Nanobody swaps against Vibrio SpaK

A cysteine sits at the heart of this site, between a glycine and a serine in a short loop linking two helices. The target is the surface presentation of antigens protein SpaK from Vibrio, possibly just one domain of it, and the binder is a nanobody. All structures and binding outcomes here come from computation, and none has been measured.

Target sequence: MYRDPLSFSQNTTQDLAQSVRHALMQLGCSEELLLGFDSYSTIKMEFDDCEDVHISLENDRLWLWSRFNTKVSDLNHFSLSILKLLSKPMLNVETSQPVIGECEDGFEIKALVNPNCVDNVSEFSSVVEDFHSVIKSVLNEAA

Starting nanobody: QVQLQESGGGLVQPGGSLRLSCAASGTDVERNNMGWYRQAPGKERELVASIANLGFRTYAESVEGRFTISRDNVKNTLYLQMNSLKPEDTAMYYCRDRDSDSWGQGTQVTVSS

This is the structural model for those sequences.
Amino acid sequence: MYRDPLSFSQNTTQDLAQSVRHALMQLGCSEELLLGFDSYSTIKMEFDDCEDVHISLENDRLWLWSRFNTKVSDLNHFSLSILKLLSKPMLNVETSQPVIGECEDGFEIKALVNPNCVDNVSEFSSVVEDFHSVIKSVLNEAA
Amino acid sequence: QVQLQESGGGLVQPGGSLRLSCAASGTDVERNNMGWYRQAPGKERELVASIANLGFRTYAESVEGRFTISRDNVKNTLYLQMNSLKPEDTAMYYCRDRDSDSWGQGTQVTVSS
């Protein structure tokens, strides 16, 4: 029996895009929507109770993010509550917390996901659900 | 047995709207991964919209911003609201329960000027 050590190593460390694609299918994304998903792809997840949550792969960086049409400067009454919310640690986020940033039409919340959690459907589901919960909380504070 | 029955198709002019319904039995629309698919003449069946058991929705690029998938968990019914319809949306539309791999018989949508 022949085993090519280089080929075996490449098969066990296949690119992150295939792992993320598989994880998204386990979350309930249709296989057909993920056809052509690659290392520079974005999937939009629309929720009833908050702004859309996007999952973007940028080579070896896996992002969760959402955008709001409210400018950061207009969050005055609830800014402390939002700051406290965003300062809490989130499991499976590389920087431990999501971050807030200005964008052209408002602000965005984003989190750099630890890619090691993608191979565990429970952990990947949890980080998506935790991010969704943060976005929902931010929406409720900004309303 | 999972049974899916589509309705609401028809003939409509470009720019018009239709709402498709998929009445389900033998499955729980709230708890299963559900989807709407379409097949135009001479083309492969393609996904249009899905709703996951976790509650999020995803859409094909071609219908983004025009179509909305939703469900009524009391009536156990899946919906597809189609706005700003175009001739290229002409197809047979199918409801699918992805977890059981069950399909309805389809409802025809025709958009013609």

Residues are numbered sequentially along each chain, with no antibody numbering scheme. The target's cysteine is C29, and its loop, G28 to S30, runs from helical L27 to helical E32 and L33. The site also takes in a strand from I43 to E46, loop residues F47 and D48, and helical S125 and E129.

In the starting model, the nanobody's CDR2 lays F56 against target L27, C29, M45 and F47, while R57 pairs its backbone with E46 and forms a salt bridge with D48. From CDR3, R98 reaches the cysteine loop and R96 pairs with target E32. Framework E64 forms a salt bridge with target K44. This design is the first running best, and every swap below is in the nanobody.

The first mutant carries T58I in CDR2, and predicted binding is essentially unchanged. Threonine only grazes target C29, L33 and K44, whereas isoleucine rests against C29 and L33. A hydrophobic side chain suits those neighbours, but the added packing brings no evident benefit, so the starting design stays.

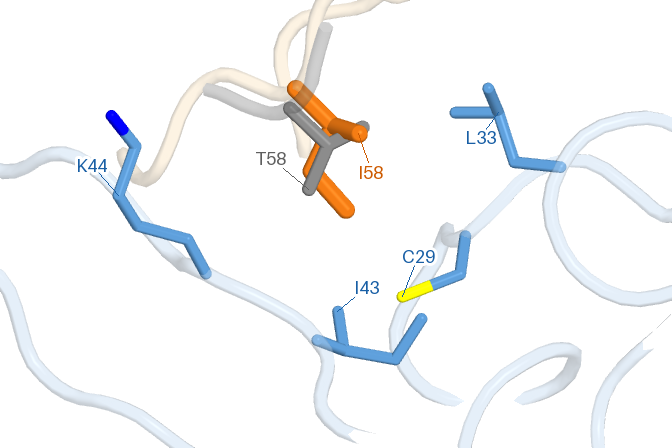
T58I beside target C29, L33, I43 and K44, with the old side chain gray, the new one orange and target residues blue. Only one of the repeated predictions is pictured each time, with dashes for its possible hydrogen bonds; the description keeps to bonds found in a majority of the models.

T58R, at the same position, gives a large predicted loss. The light contacts of threonine give way to a complex that cannot be modelled with confidence. A long, charged side chain is probably hard to accommodate between the target's nonpolar C29 and L33 and its positively charged K44.

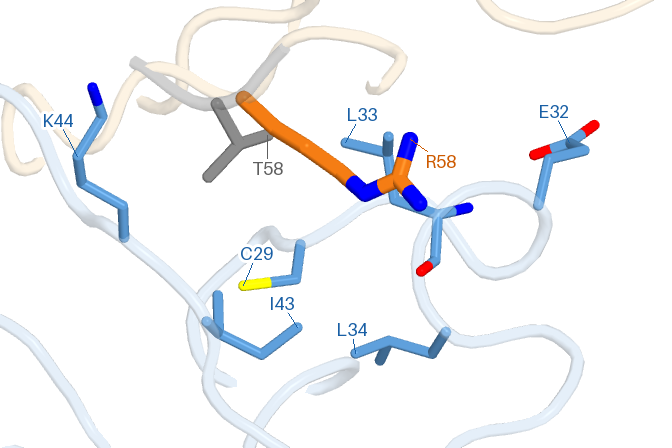
T58R laid onto the earlier design's pose, near target C29, E32, L33 and K44.

With R98V in CDR3, predicted binding is far weaker. The arginine hydrogen-bonds to the backbone of target G28 and C29 and lies against S30, and the valine mutant has no reliable pose. Valine is short and its side chain cannot donate hydrogen bonds, so the swap likely removes an anchor on the cysteine loop.

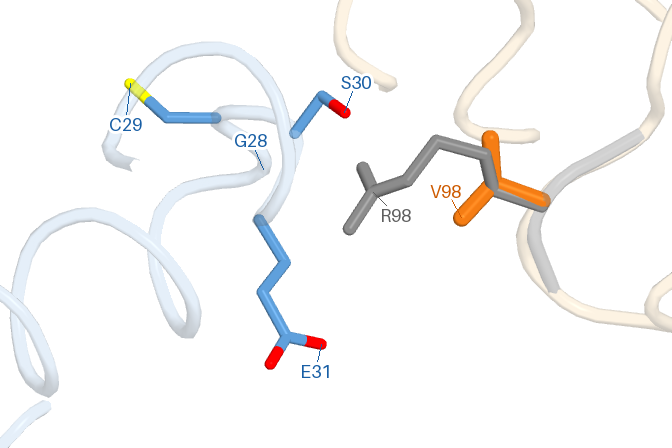
R98V laid onto the earlier design's pose, beside target G28, C29, S30 and E31.

The next mutant combines N33L in CDR1 with F56Y and Y59V in CDR2, and it underperforms badly in silico. Beforehand, N33 only brushes target G28 and Y59 brushes L33 and E46, while F56 is well seated among hydrophobic residues. The mutant's placement is uncertain. A hydroxyl on the F56 ring could be unwelcome there, but the three swaps cannot be separated.

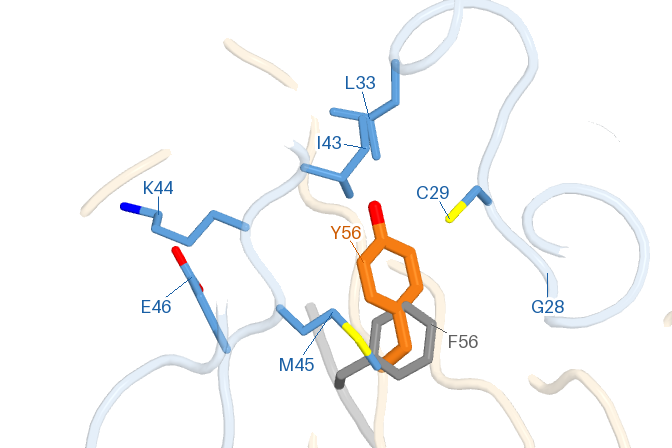
F56Y with target G28, C29, L33 and the strand from I43 to E46.

L54T with F56N is expected to make a much weaker binder. L54 lies at the fringe of target L27, F47, S125 and E129, close to the patch that F56 covers. Both CDR2 swaps replace a hydrophobic side chain with a smaller polar one, and no dependable pose emerges. Together they plausibly leave that patch without a nonpolar partner.

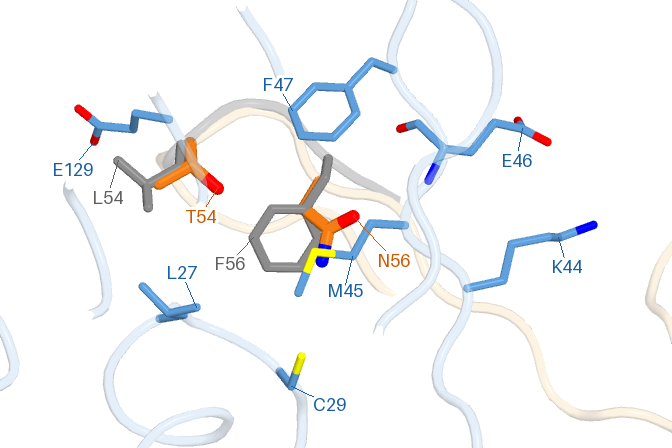
F56N and L54T laid onto the earlier design's pose, near target L27, C29, M45, F47 and E129.

Pairing G55T with T58I brings a large predicted loss. G55 makes only glancing contact with target E46, and the mutant cannot be placed convincingly. Since T58I alone is neutral, suspicion falls on G55T. A branched side chain may crowd this part of CDR2 or resist a backbone shape that glycine adopts easily.

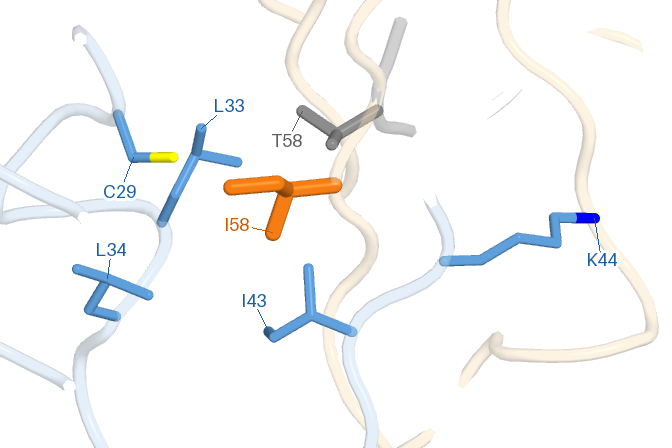
T58I next to target C29, L33, L34, I43 and K44.

For the combination F56K, R57Y and Y59F, predicted binding is much weaker. No trustworthy pose is available to show new contacts. Lysine would bring a charge to the hydrophobic patch under F56, and tyrosine cannot keep the salt bridge from R57 to target D48. Either could matter, as could the hydroxyl removed from Y59.

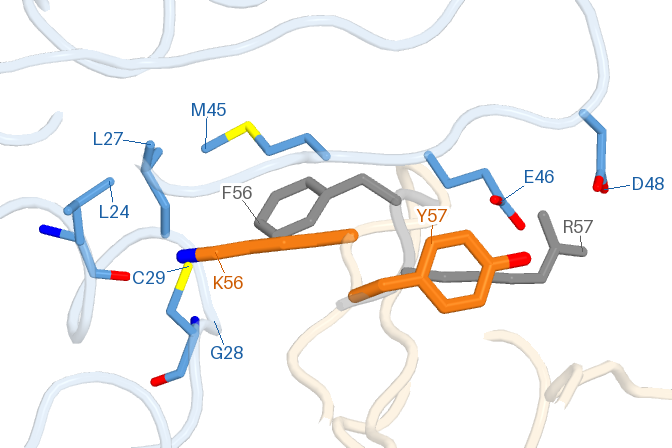
F56K and R57Y laid onto the earlier design's pose, near target L27, C29, M45, E46 and D48.

A mutant with D28I and V29I in CDR1 and T58Q in CDR2 outperforms the running best in silico. Where threonine only skims the surface, Q58 packs against target C29 and L33 and hydrogen-bonds to the backbone of S30. Glutamine seems well suited here, with a nonpolar stem and an uncharged polar tip.

Elsewhere, nanobody S50 gains a hydrogen bond to target S30, L54 settles against L27 and F56 extends to G28, while framework L47 loses touch with S30. The CDR1 positions make no lasting target contact before or after. Q58 is thus the most visible explanation, though it is not tested alone. All three swaps are carried into the new running best.

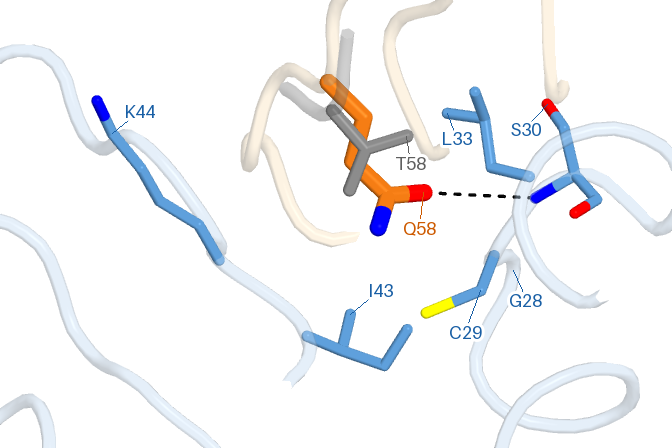
T58Q beside target G28, C29, S30, L33, I43 and K44.

R57Y, Q58S and Y59H together produce a large predicted loss. Y57 keeps the backbone hydrogen bond with target E46 and lies against E46, F47 and D48, but the arginine's salt bridges to E46 and D48 are gone. S58 gives up the glutamine's packing and its bond to S30, and H59 barely reaches E46, on which the tyrosine rests. Nanobody Y37, S50 and A52 also lose contacts with target E32, S30 and G28, respectively. The aromatic packing apparently cannot offset such widespread loosening.

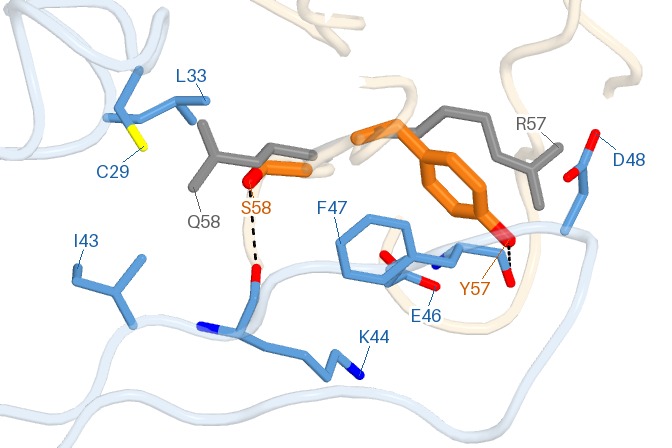
R57Y and Q58S with target C29, L33, K44, E46, F47 and D48.

R31K in CDR1 with N53S in CDR2 yields a predicted gain. Position 31 has no persistent target contact with either side chain, and the faint touch of N53 on target L27 disappears with serine. The contacts do not explain this result. Both swaps join the running best.

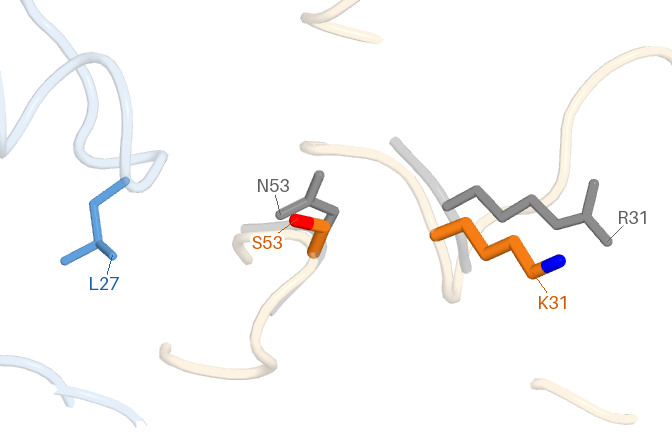
N53S and R31K, shown with target L27.

The mutant with F56L, Y59E and R98E is expected to be a far weaker binder. Its pose is unresolved, so only the old contacts offer clues. Leucine is smaller than the ring that spans the hydrophobic patch, and E59 would put a negative charge where tyrosine rests on target E46. A charged glutamate at 98 cannot donate the arginine's hydrogen bond to the G28 backbone. Any of these might contribute.

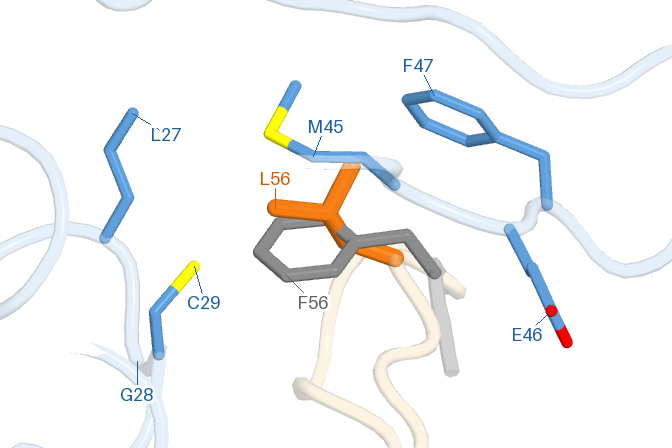
F56L among target L27, G28, C29, M45, E46 and F47.

With R57K alone, predicted binding is stronger. Lysine retains the backbone hydrogen bond with target E46 and the salt bridge with D48, and drops the arginine's salt bridge with E46. That last interaction therefore looks dispensable, though the contacts do not show why lysine does better. K57 is carried forward in the running best.

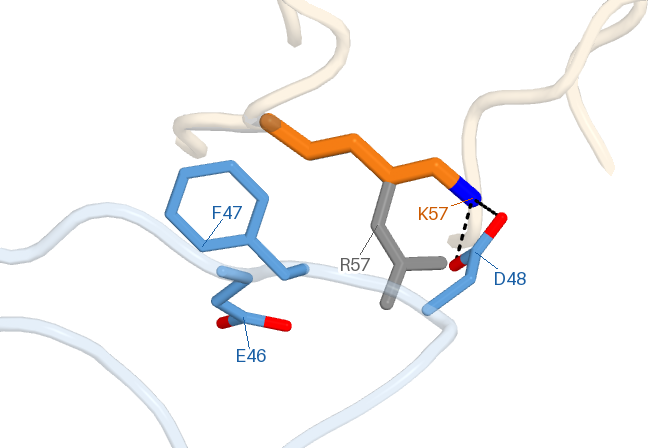
R57K beside target E46, F47 and D48.

Combining L54D and F56M gives a mutant that underperforms by a wide margin in silico. L54 packs against target L27 and E129, whereas aspartate holds no stable contact and may be repelled by E129. M56 still meets G28, C29, M45 and F47 but misses L27, so both swaps withdraw from that leucine, a plausible cause of the loss. Meanwhile, nanobody K57 gains packing on target E46, and R98 trades its hydrogen bond to the C29 backbone for one to S30.

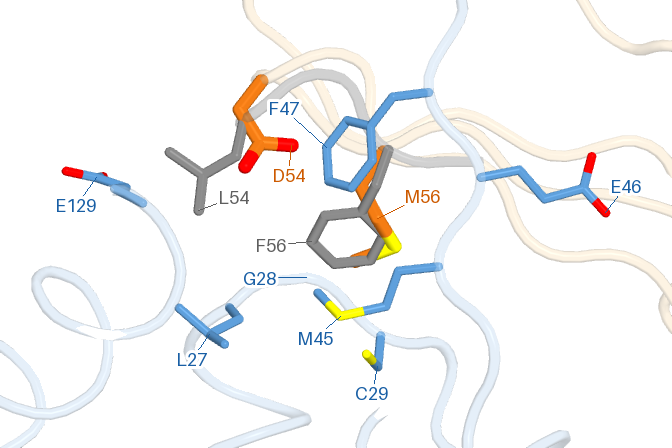
F56M and L54D near target L27, C29, M45, F47 and E129.

F56Y by itself gives a predicted loss. Tyrosine keeps the packing on target M45 and F47 and hydrogen-bonds to the backbone of L27 and C29, but loses the phenylalanine's packing on L27, G28 and C29. Nanobody A52 also loses its contact with target G28. The new bonds probably fail to repay the cost of burying a hydroxyl and disturbing a close nonpolar fit.

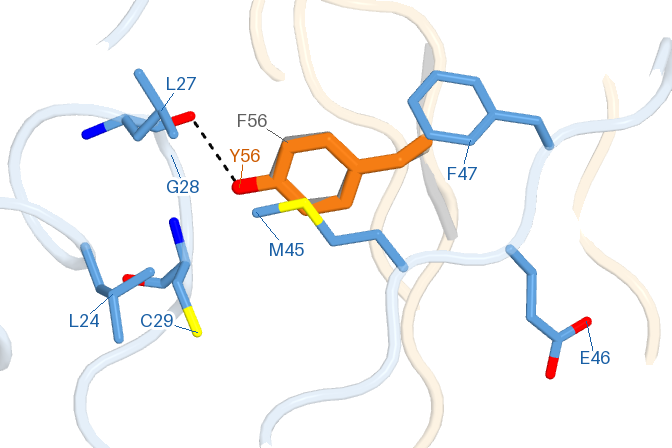
F56Y among target L24, L27, G28, C29, M45 and F47.

When G55S accompanies F56Y, predicted binding is again weaker than that of the running best. Like the glycine, S55 scarcely touches target E46. Y56 bonds to the backbone of L27 and C29 and packs on C29, M45 and F47. Nanobody Q58 moves its hydrogen bond from the backbone of target S30 to that of K44, and S50 loses its bond to S30. Serine does not rescue the tyrosine, and the hold on the cysteine loop appears to shift.

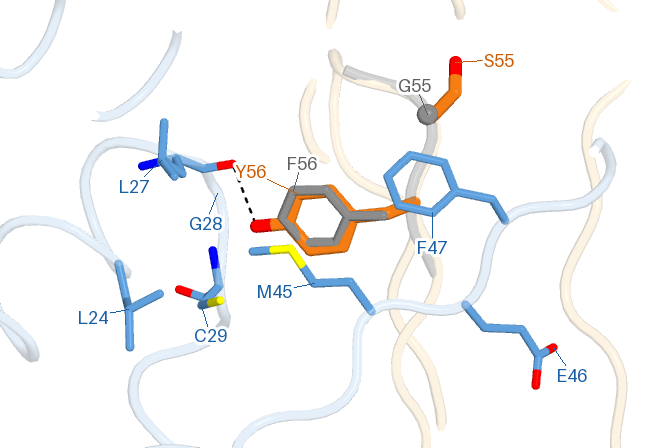
F56Y and G55S with target L27, G28, C29, M45, E46 and F47.

The best design overall carries D28I, V29I, R31K, N53S, R57K and T58Q. It is expected to be a much stronger binder than the start, although its modelled interface is only moderately confident.

Final nanobody: QVQLQESGGGLVQPGGSLRLSCAASGTIIEKNNMGWYRQAPGKERELVASIASLGFKQYAESVEGRFTISRDNVKNTLYLQMNSLKPEDTAMYYCRDRDSDSWGQGTQVTVSS

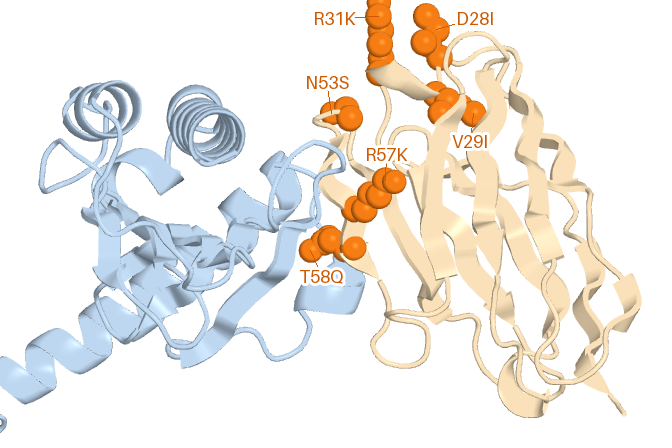
The whole final complex, with the target pale blue, the nanobody pale orange and side chains that differ from the start as orange spheres.

Against this target, the predictions favor a hydrophobic centre with polar anchors around it. Phenylalanine at nanobody position 56 covers target L27, G28, C29, M45 and F47, with L54 alongside on L27. Position 57 does best with lysine, pairing its backbone with target E46 and its charge with D48. The cysteine loop is held by nanobody R98, S50 and Q58, with glutamine offering both packing and a backbone hydrogen bond. Y59 on target E46 and framework E64 on target K44 complete the strand side, though neither is tested alone.

The predictions argue against tyrosine at 56, arginine at 58 and valine at 98, each tested singly. Evidence from combined swaps also discourages other replacements of F56, small polar or acidic residues at 54, threonine at 55 and tyrosine at 57.